# Side-chain substitutions in a nanobody designed against a DUF5678 protein

The target was a DUF5678 domain-containing protein from Clostridium.

Target sequence: MLWNEVRKTYPNKWIVFDSLKQHEEDNKLIIEDVAIIEVFDDINDAFKCYRMLHRKDKTRELSFGNTKEELLVYENERIGLIR

Starting nanobody, numbered sequentially along the chain: QVQLQESGGGLVQAGGSLRLSCAASGNLSLIIAMGWYRQAPGKERELVASITDEGSTNYADSVKGRFTISRDNAKNTVYLQMNSLKPEDTAVYYCAAEKISGGGFSWRRRNTTLYWGQGTQVTVSS

The predicted pose of the binder on its target:
């Protein structure tokens, strides 16, 4: 499901998803197409859901993001858990 | 908004021990990790130790076996036990917390904000 279609279907929601299509631009990851897993009102619930799924399978391209974002972009500069 | 308050720094002789504490307050939801950095005069800030919200730890090679990071979730406090201190450990030690910011998050690619304490001086004399 294209990100723009997700935004129209679930306005102002936190979406937990697998990334189906994405690209890199200037050391950033841009999400294009997703398989929706769950939809939440509260970021804390989305994070709990994400964390449970990530612990079960660390090889999945799992993510979560808010449909307020016209373009869902992730930074690619972090090494380790702090910075 | 996250506030971090370090304590426990000071002057100690080589071979001695110190325990640093970092108390976190404010909006503590979505903190994925906390840890300690240090910066010696004329050097770049370096990661010393970190602990995730799930309890996984990481250490710089220079402190492995001597330093231990731990967390007391009831007190929202992270500790750094520093044993067998060397003059080379002399630095300002900064507590840091990594919190999910808006937009999106994945483990390998993050939109997070780093929060820093004011730092505490550790001086190890020979």
């Amino acid at each position: 499901m294209l990100w723009n279609e997700v935004r129209k279907t679930y306005p102002n929601k936190w979406i937990v998803f697998d990334s189906l299509k994405q690209h890199e631009e200037d050391n950033k990851l841009i999400i294009e197409d997703v398989a929706i897993i769950e939809v939440f009102d509260d970021i804390n619930d989305a994070f709990k859901c994400y964390r449970m799924l990530h612990r079960k399978d660390k090889t999945r391209e799992l993510s979560f993001g808010n449909t307020k974002e016209e373009l869902l972009v992730y930074e690619n500069e972090r090494i380790g858990l702090i910075r | 908004q996250v506030q971090l308050q370090e304590s426990g720094g000071g002057l100690v002789q080589a071979g001695g021990s110190l325990r640093l504490s970092c108390a976190a307050s404010g909006n503590l939801s979505l903190i994925i990790a906390m840890g300690w950095y240090r910066q010696a005069p004329g050097k770049e800030r370096e990661l010393v130790a970190s602990i995730t919200d799930e309890g996984s730890t990481n250490y710089a090679d220079s402190v492995k076996g001597r330093f231990t990071i731990s967390r007391d979730n009831a007190k929202n406090t992270v500790y750094l036990q520093m044993n067998s201190l060397k003059p080379e450990d002399t630095a300002v030690y900064y507590c840091a917390a990594e919190k999910i910011s808006g937009g999106g998050f994945s483990w390998r690619r993050r939109n997070t904000t780093l929060y820093w304490g004011q730092g505490t001086q550790v001086t190890v004399s020979s």

Every structure and every effect on binding described here came from computation, not experiment.

Trial 1. With Ile32Lys/Ala33His/Asp53Ile, the binder ended up with far weaker predicted binding than the starting design, which remained the current lead. In CDR1, Ile32 had packed on target Phe47 and Ala33 on target Leu81 and Ile82, while Asp53 in CDR2 had formed a salt bridge with target Arg51. The variant had no reliable pose. Polar groups facing hydrophobic ones and a lost charge pair were both plausible causes.

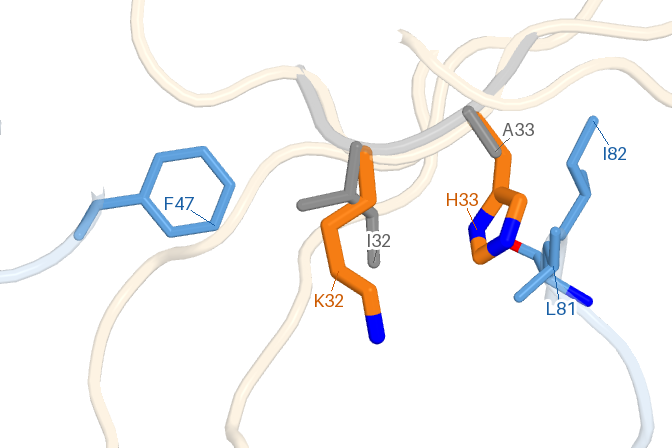
Ile32Lys and Ala33His are laid onto the earlier pose near target Phe47, Leu81 and Ile82, with old side chains gray, new ones orange and target residues blue. These views use one predicted model apiece and draw its polar contacts as dashes; a bond that most other predictions lack is treated as absent in the text.

Trial 2. When it came to Ile100Gly/Leu114Tyr, both in CDR3, predicted binding got much worse. Ile100 had rested against target Phe47 and Phe64, whereas Leu114 had no consistent contact. The variant could not be placed with confidence. Removing the side chain from that aromatic pair was the likelier cause, though it was not tested alone.

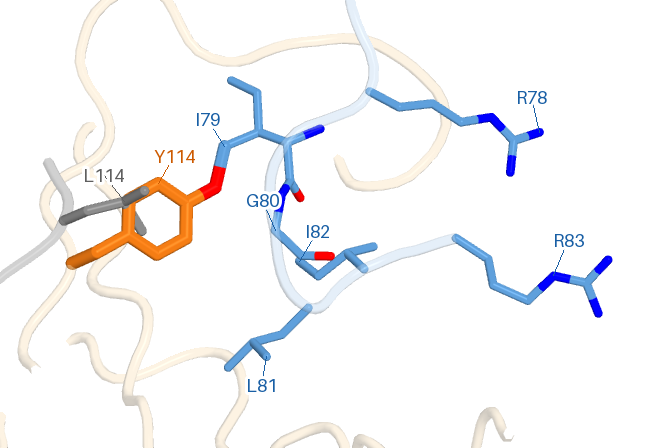
Leu114Tyr is shown with target residues Arg78 through Arg83.

Trial 3. For Arg110Asp/Leu114Phe, binding was expected to stay level with the current lead. Asp110 formed a salt bridge with target Arg78, which Arg110 had only grazed, and Phe114 reached target Leu81. Binder Leu30, however, lost its packing on target Asn44 and Phe47. Gains and losses may have cancelled, and neither substitution was kept.

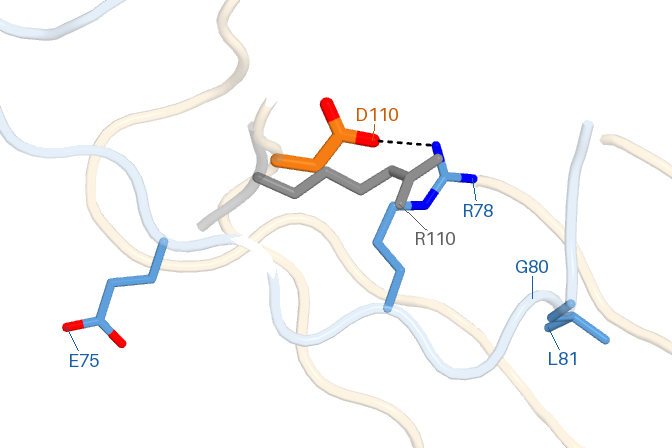
Arg110Asp is shown with target Glu75, Arg78, Gly80 and Leu81.

Trial 4. Taken together, Glu54Ser/Gly103Ser/Ser106Leu appeared neutral for predicted binding and was not adopted. Ser54 gave up the salt bridges from Glu54 to target Arg51 and Arg55. Ser103 kept a backbone hydrogen bond to target Asn66 and added packing on Glu69, while Leu106 touched target Ser63 as well as Tyr74. These additions may have offset the lost charge pairs.

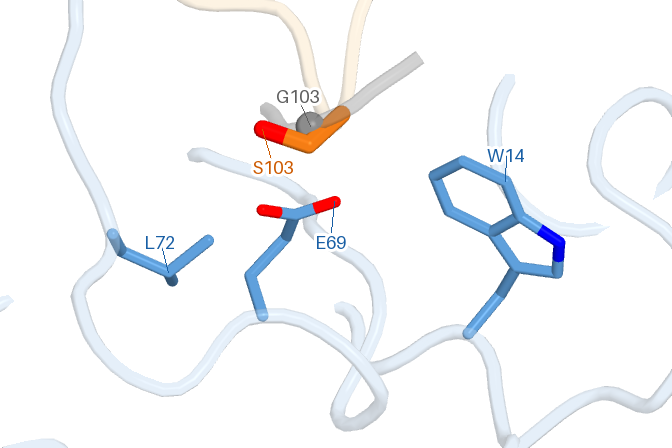
Gly103Ser is shown with target Trp14, Glu69 and Leu72.

Trial 5. The calculation placed Ser29Asn/Gly104Ala/Arg108Gly above the current lead, which it replaced. Binder residue 29 only brushed target Asn44 in either form. Ala104 packed on target Tyr50 and Phe64 and made a backbone hydrogen bond with Phe64. Gly108 gave up a salt bridge to target Glu61 and lay near Glu77 and Arg78, while binder Phe105 gained contacts with target Ser19, Glu61 and Ser63. CDR3 seemed to have settled into a better arrangement.

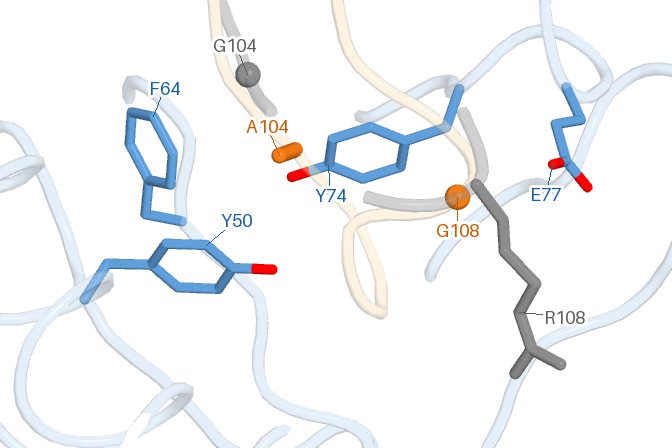
Gly104Ala and Arg108Gly are shown with target Tyr50, Phe64, Tyr74 and Glu77, the old binder laid onto the new pose.

Trial 6. With Ala104Gly/Gly108Arg, the binder ended up binding worse in the model. The salt bridge to target Glu61 returned, but residue 104 lost its packing and Phe105 left target Ser19 and Leu29. Since Asn29 was still present, the previous gain probably depended on position 104, position 108 or both.

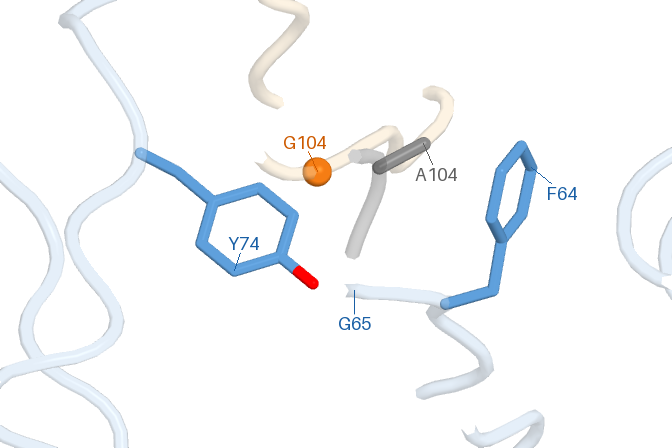
Ala104Gly is shown with target Phe64, Gly65 and Tyr74, the old binder laid onto the new pose.

Trial 7. When it came to Ile32Met/Gly102Arg, predicted binding fell sharply. Met32 packed on target Phe47 and Ile82 just as Ile32 had, and Arg102, like the glycine, scarcely reached target Trp14 and Phe64. These contacts did not explain so large a drop.

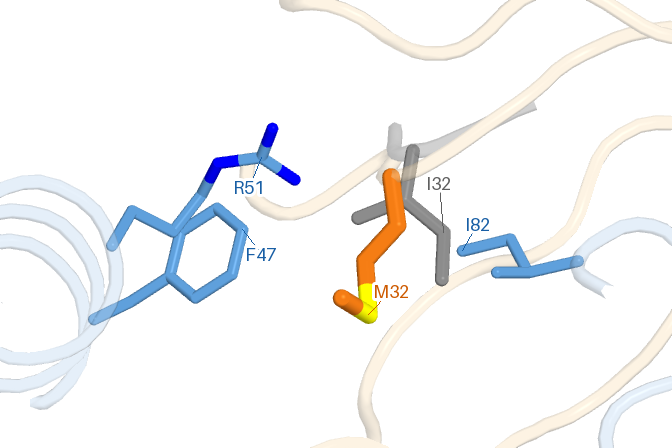
Ile32Met is shown with target Phe47, Arg51 and Ile82.

Trial 8. For Asn58Glu/Ala104Thr/Ser106Trp, binding was expected to decrease relative to the current lead. Glu58 in CDR2 loosened the packing Asn58 had made on target Arg83. Thr104 moved toward target Ser63 and Tyr74, and Trp106 traded a backbone hydrogen bond with target Leu62 for packing on Leu29 and Glu61. Phe105 lost target Ser19, Leu29 and Ile31, suggesting that its larger neighbors had displaced it.

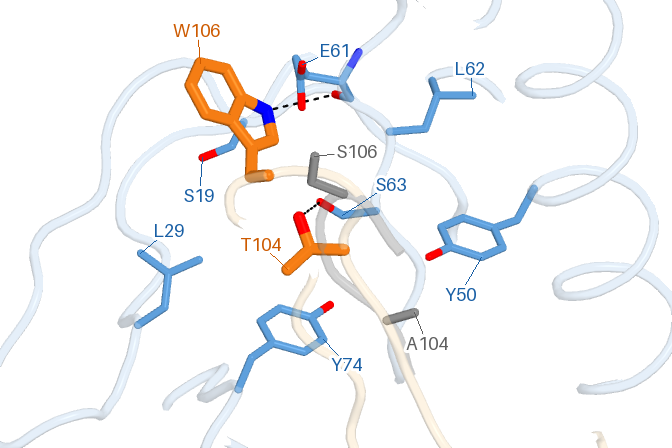
Ala104Thr and Ser106Trp are shown with target Ser19, Leu29, Tyr50, Glu61, Leu62, Ser63 and Tyr74.

Trial 9. As a set, Ala96Pro/Ser106Arg/Asn111Ser appeared to disfavor binding in the prediction. Pro96 stayed on target Leu81, and Ser111 lost a marginal contact with target Val73. Arg106 made a salt bridge with target Glu61 and hydrogen bonds to Gln22 and Ser63, but the backbone bonds from residue 106 to target Leu62 and from Ala104 to target Phe64 disappeared. New side-chain contacts may not have repaid the lost backbone pairing.

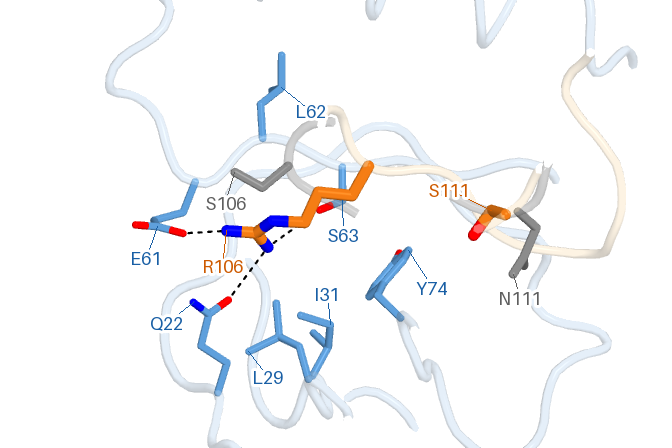
Ser106Arg and Asn111Ser are shown with target Gln22, Leu29, Glu61, Leu62, Ser63 and Tyr74, the old binder laid onto the new pose.

Trial 10. The calculation placed Glu54Leu/Ile100Pro/Arg109Gly far below the current lead. Leu54 lost both salt bridges, and Pro100 left target Phe47. Gly109 gave up everything Arg109 had supplied: a salt bridge to target Glu24, hydrogen bonds to Glu75 and Asn76, and packing on Leu29 and Tyr74. The pose shifted, plausibly because several anchors had gone at once.

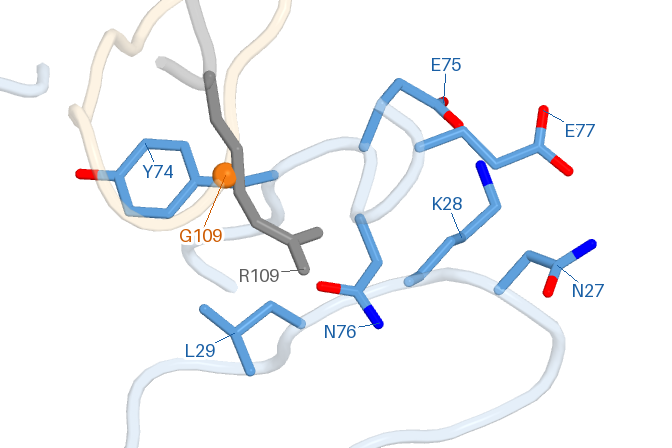
Arg109Gly is shown with target Asn27 through Leu29 and Tyr74 through Glu77.

Trial 11. With Ala104Gly/Arg109His/Thr113Glu, the binder ended up with weaker predicted binding. His109 preserved the packing but offered target Glu24 a hydrogen bond in place of a salt bridge, as expected of a shorter, mostly neutral side chain. Gly104 lost its hold on target Tyr50 and Phe64, and residue 113 stayed out of steady contact. Binder Glu54 also lost its salt bridges, so no single cause stood out.

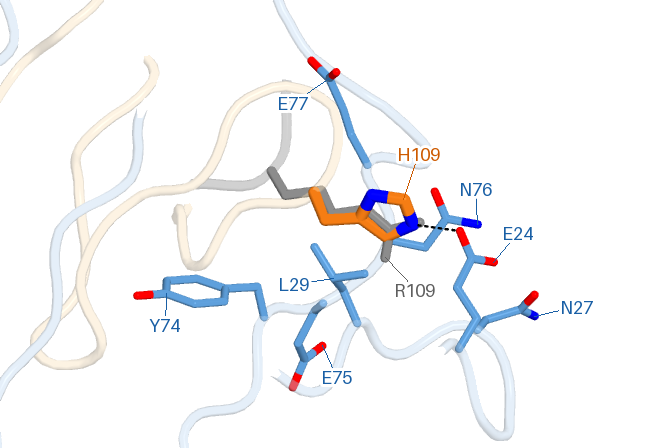
Arg109His is shown with target Glu24, Asn27, Leu29 and Tyr74 through Glu77.

Trial 12. When it came to Ser106Gly, predicted binding got better, and the variant became the current lead. Gly106 lost the backbone hydrogen bond with target Leu62 and made little contact itself. Phe105 now bonded to Leu62 and packed on target Tyr50, while Gly103 took over from Ala104 in pairing with target Phe64. Glycine allows backbone angles that other residues resist, which probably let its neighbors fit better.

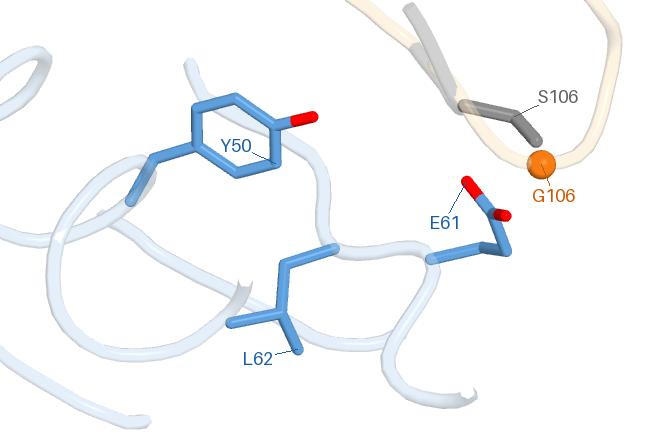
Ser106Gly is shown with target Tyr50, Glu61 and Leu62.

Trial 13. For Glu54Val, binding was expected to decrease. Glu54 had paired with Arg51 and Arg55 on a target helix, whereas valine hardly reached Arg51. This single substitution suggested that an acid suited the site better than a hydrophobic group. Serine may have been tolerated in trial 4 because it was polar or because the accompanying changes compensated.

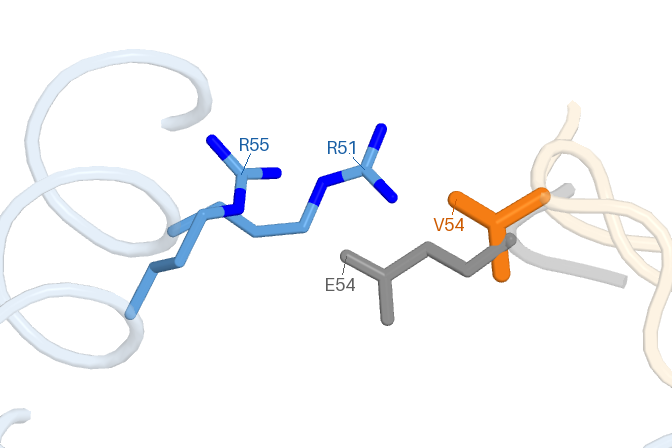
Glu54Val is shown with target Arg51 and Arg55.

Trial 14. Taken on its own, Phe105Val appeared to disfavor modelled binding. Phe105 had packed on target Tyr50 and Phe64, with a backbone hydrogen bond to Leu62. Val105 lost these and lay against target Leu29, Ile31 and Tyr74. A small branched side chain apparently could not replace the broad aromatic ring.

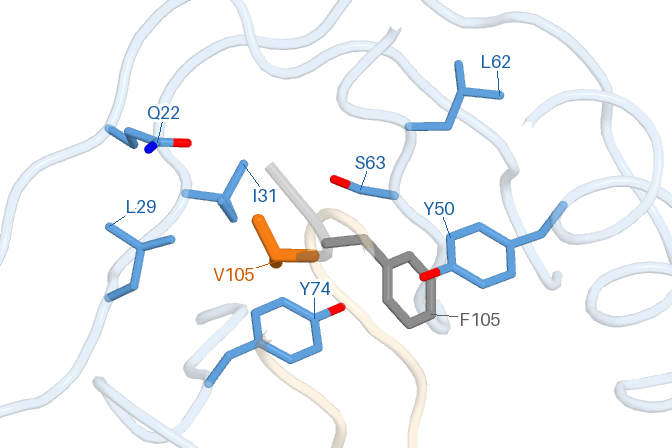
Phe105Val is shown with target Gln22, Leu29, Ile31, Tyr50, Leu62, Ser63 and Tyr74.

Trial 15. The calculation placed Asn29Ser/Ala104Gly above the current lead, and both reversions were carried forward. Binder residue 29 remained peripheral. Gly104 gave up packing on target Tyr74, but Phe105 gained a backbone hydrogen bond to target Tyr50 and now lay against Ser19, Leu29, Ile31, Glu61, Ser63 and Tyr74. Unlike in trials 6 and 11, Ala104Gly came with glycines at both 106 and 108, so its effect may have depended on the surrounding loop.

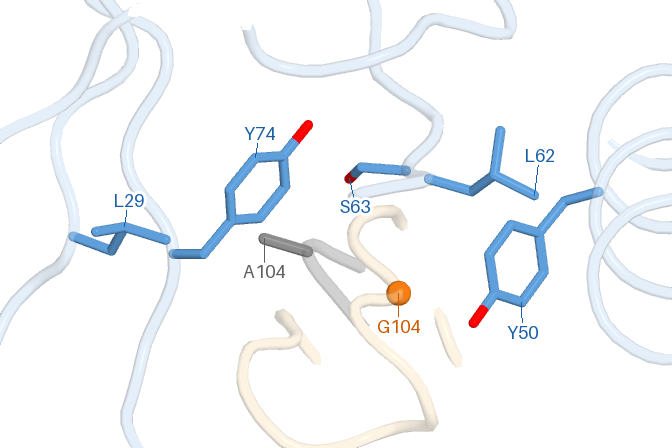
Ala104Gly is shown with target Leu29, Tyr50, Leu62, Ser63 and Tyr74.

Trial 16. With Thr52Phe/Phe105Tyr/Gly106Ser, the binder ended up binding far worse in the model. Phe52 in CDR2 lost the packing of Thr52 on target Ile82. Tyr105 moved from the target's strands around Leu29 and Ile31 toward Tyr50 and Phe64, and Ser106 hydrogen-bonded to target Ser63 instead of Tyr50. The pose shifted, and binder Ile32 and Ala33 also left Ile82. Added bulk in either loop could have been responsible.

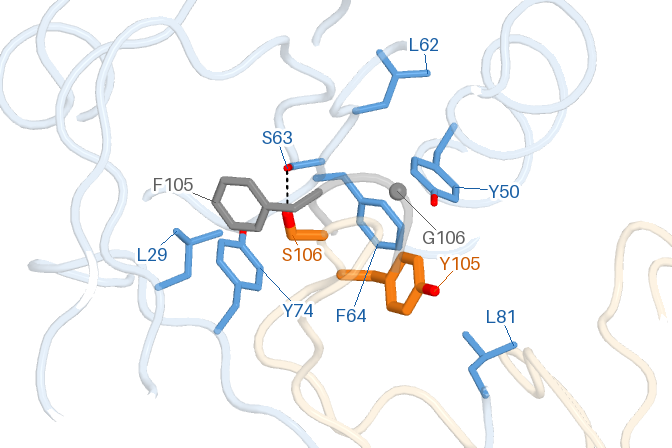
Phe105Tyr and Gly106Ser are shown with target Leu29, Tyr50, Leu62, Ser63, Phe64, Tyr74 and Leu81, the old binder laid onto the new pose.

Trial 17. When it came to Ser101Thr/Gly104Val, predicted binding got worse. Residue 101 remained at the edge of the interface. Val104 packed on target Tyr50 and Phe64 and paired with the Phe64 backbone, but Gly103 and Phe105 lost their backbone bonds to those residues. The valine seemed to gain its contacts at its neighbors' expense.

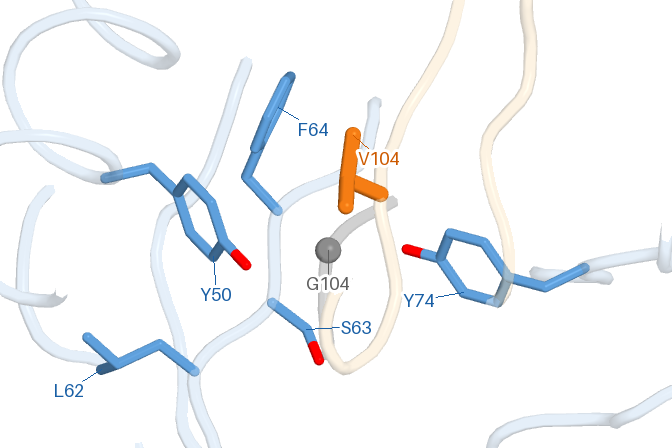
Gly104Val is shown with target Tyr50, Leu62, Ser63, Phe64 and Tyr74.

Trial 18. For Gly104Leu, binding was expected to decrease greatly. Where glycine had made little contact, leucine packed on target Leu29, Ser63 and Tyr74. Phe105 used that same surface in the current lead, so crowding or backbone strain was plausible, although the contacts did not show it directly.

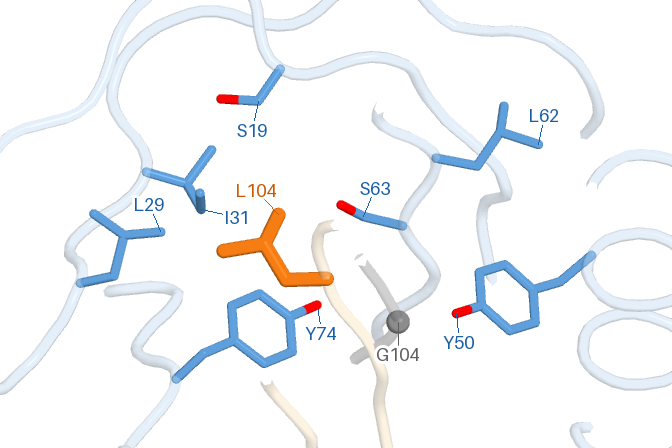
Gly104Leu is shown with target Ser19, Leu29, Ile31, Tyr50, Leu62, Ser63 and Tyr74.

Trial 19. In combination, Glu54Lys/Ile100Val/Gly108Ser appeared to disfavor predicted binding strongly. Lys54 put a positive charge beside target Arg51, the shorter Val100 kept target Phe47 but lost Phe64, and Ser108 lost the backbone hydrogen bond from Gly108 to target Glu77. Any of these could have contributed.

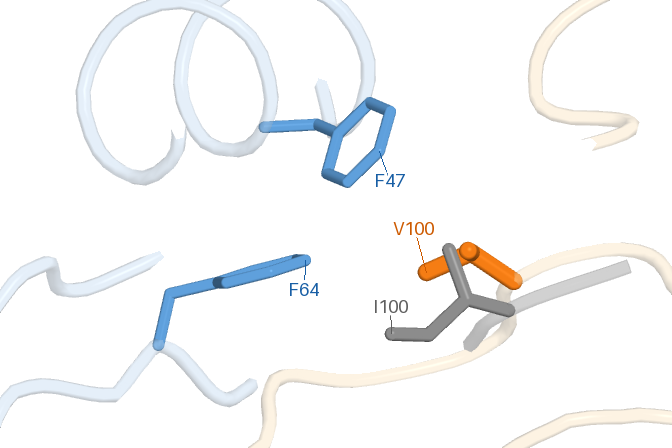
Ile100Val is shown with target Phe47 and Phe64.

The best design overall came from trial 15. It differed from the start only by Ser106Gly/Arg108Gly, yet its predicted binding was far better and its interface was modelled with confidence.

Final sequence: QVQLQESGGGLVQAGGSLRLSCAASGNLSLIIAMGWYRQAPGKERELVASITDEGSTNYADSVKGRFTISRDNAKNTVYLQMNSLKPEDTAVYYCAAEKISGGGFGWGRRNTTLYWGQGTQVTVSS

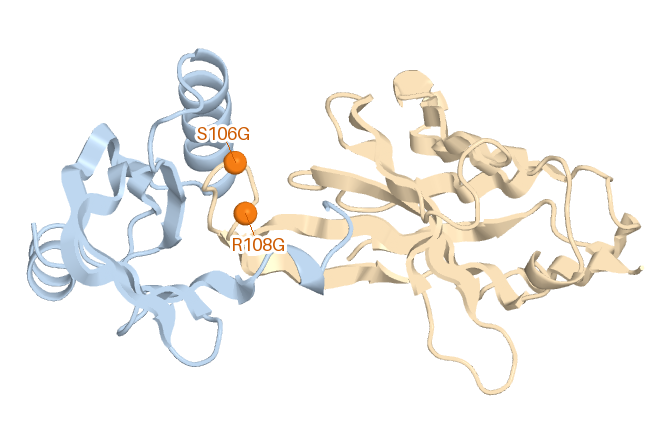
The final complex is shown with the target pale blue, the binder pale orange and the positions that differ from the start as orange spheres.

Against this target, the predictions favored a glycine-rich CDR3 that placed a few large side chains well. Glycines at binder positions 104, 106 and 108 accompanied backbone hydrogen bonds from the loop to target Tyr50, Leu62, Phe64 and Glu77. Binder Phe105 lay on the target's strands around Leu29, Ile31 and Tyr74, and binder Trp107 packed on target Phe47, Tyr50, Arg51 and Ile82.

They also favored keeping hydrophobic residues at binder positions 30, 32 and 100 against target Phe47, with isoleucine at 100 reaching Phe64, and compact Ala33 and Thr52 against target Ile82. The preferred charges were binder Asp53 and Glu54 facing the target's Arg51 and Arg55 patch, and binder Arg109 facing target Glu24. Much of this rested on combined substitutions. The clearest changes to avoid, each predicted to weaken binding when made alone, were leucine at 104 and valine at 54 or 105. A positive charge at 54 and bulky side chains at 106 also looked unpromising, even where the latter added contacts.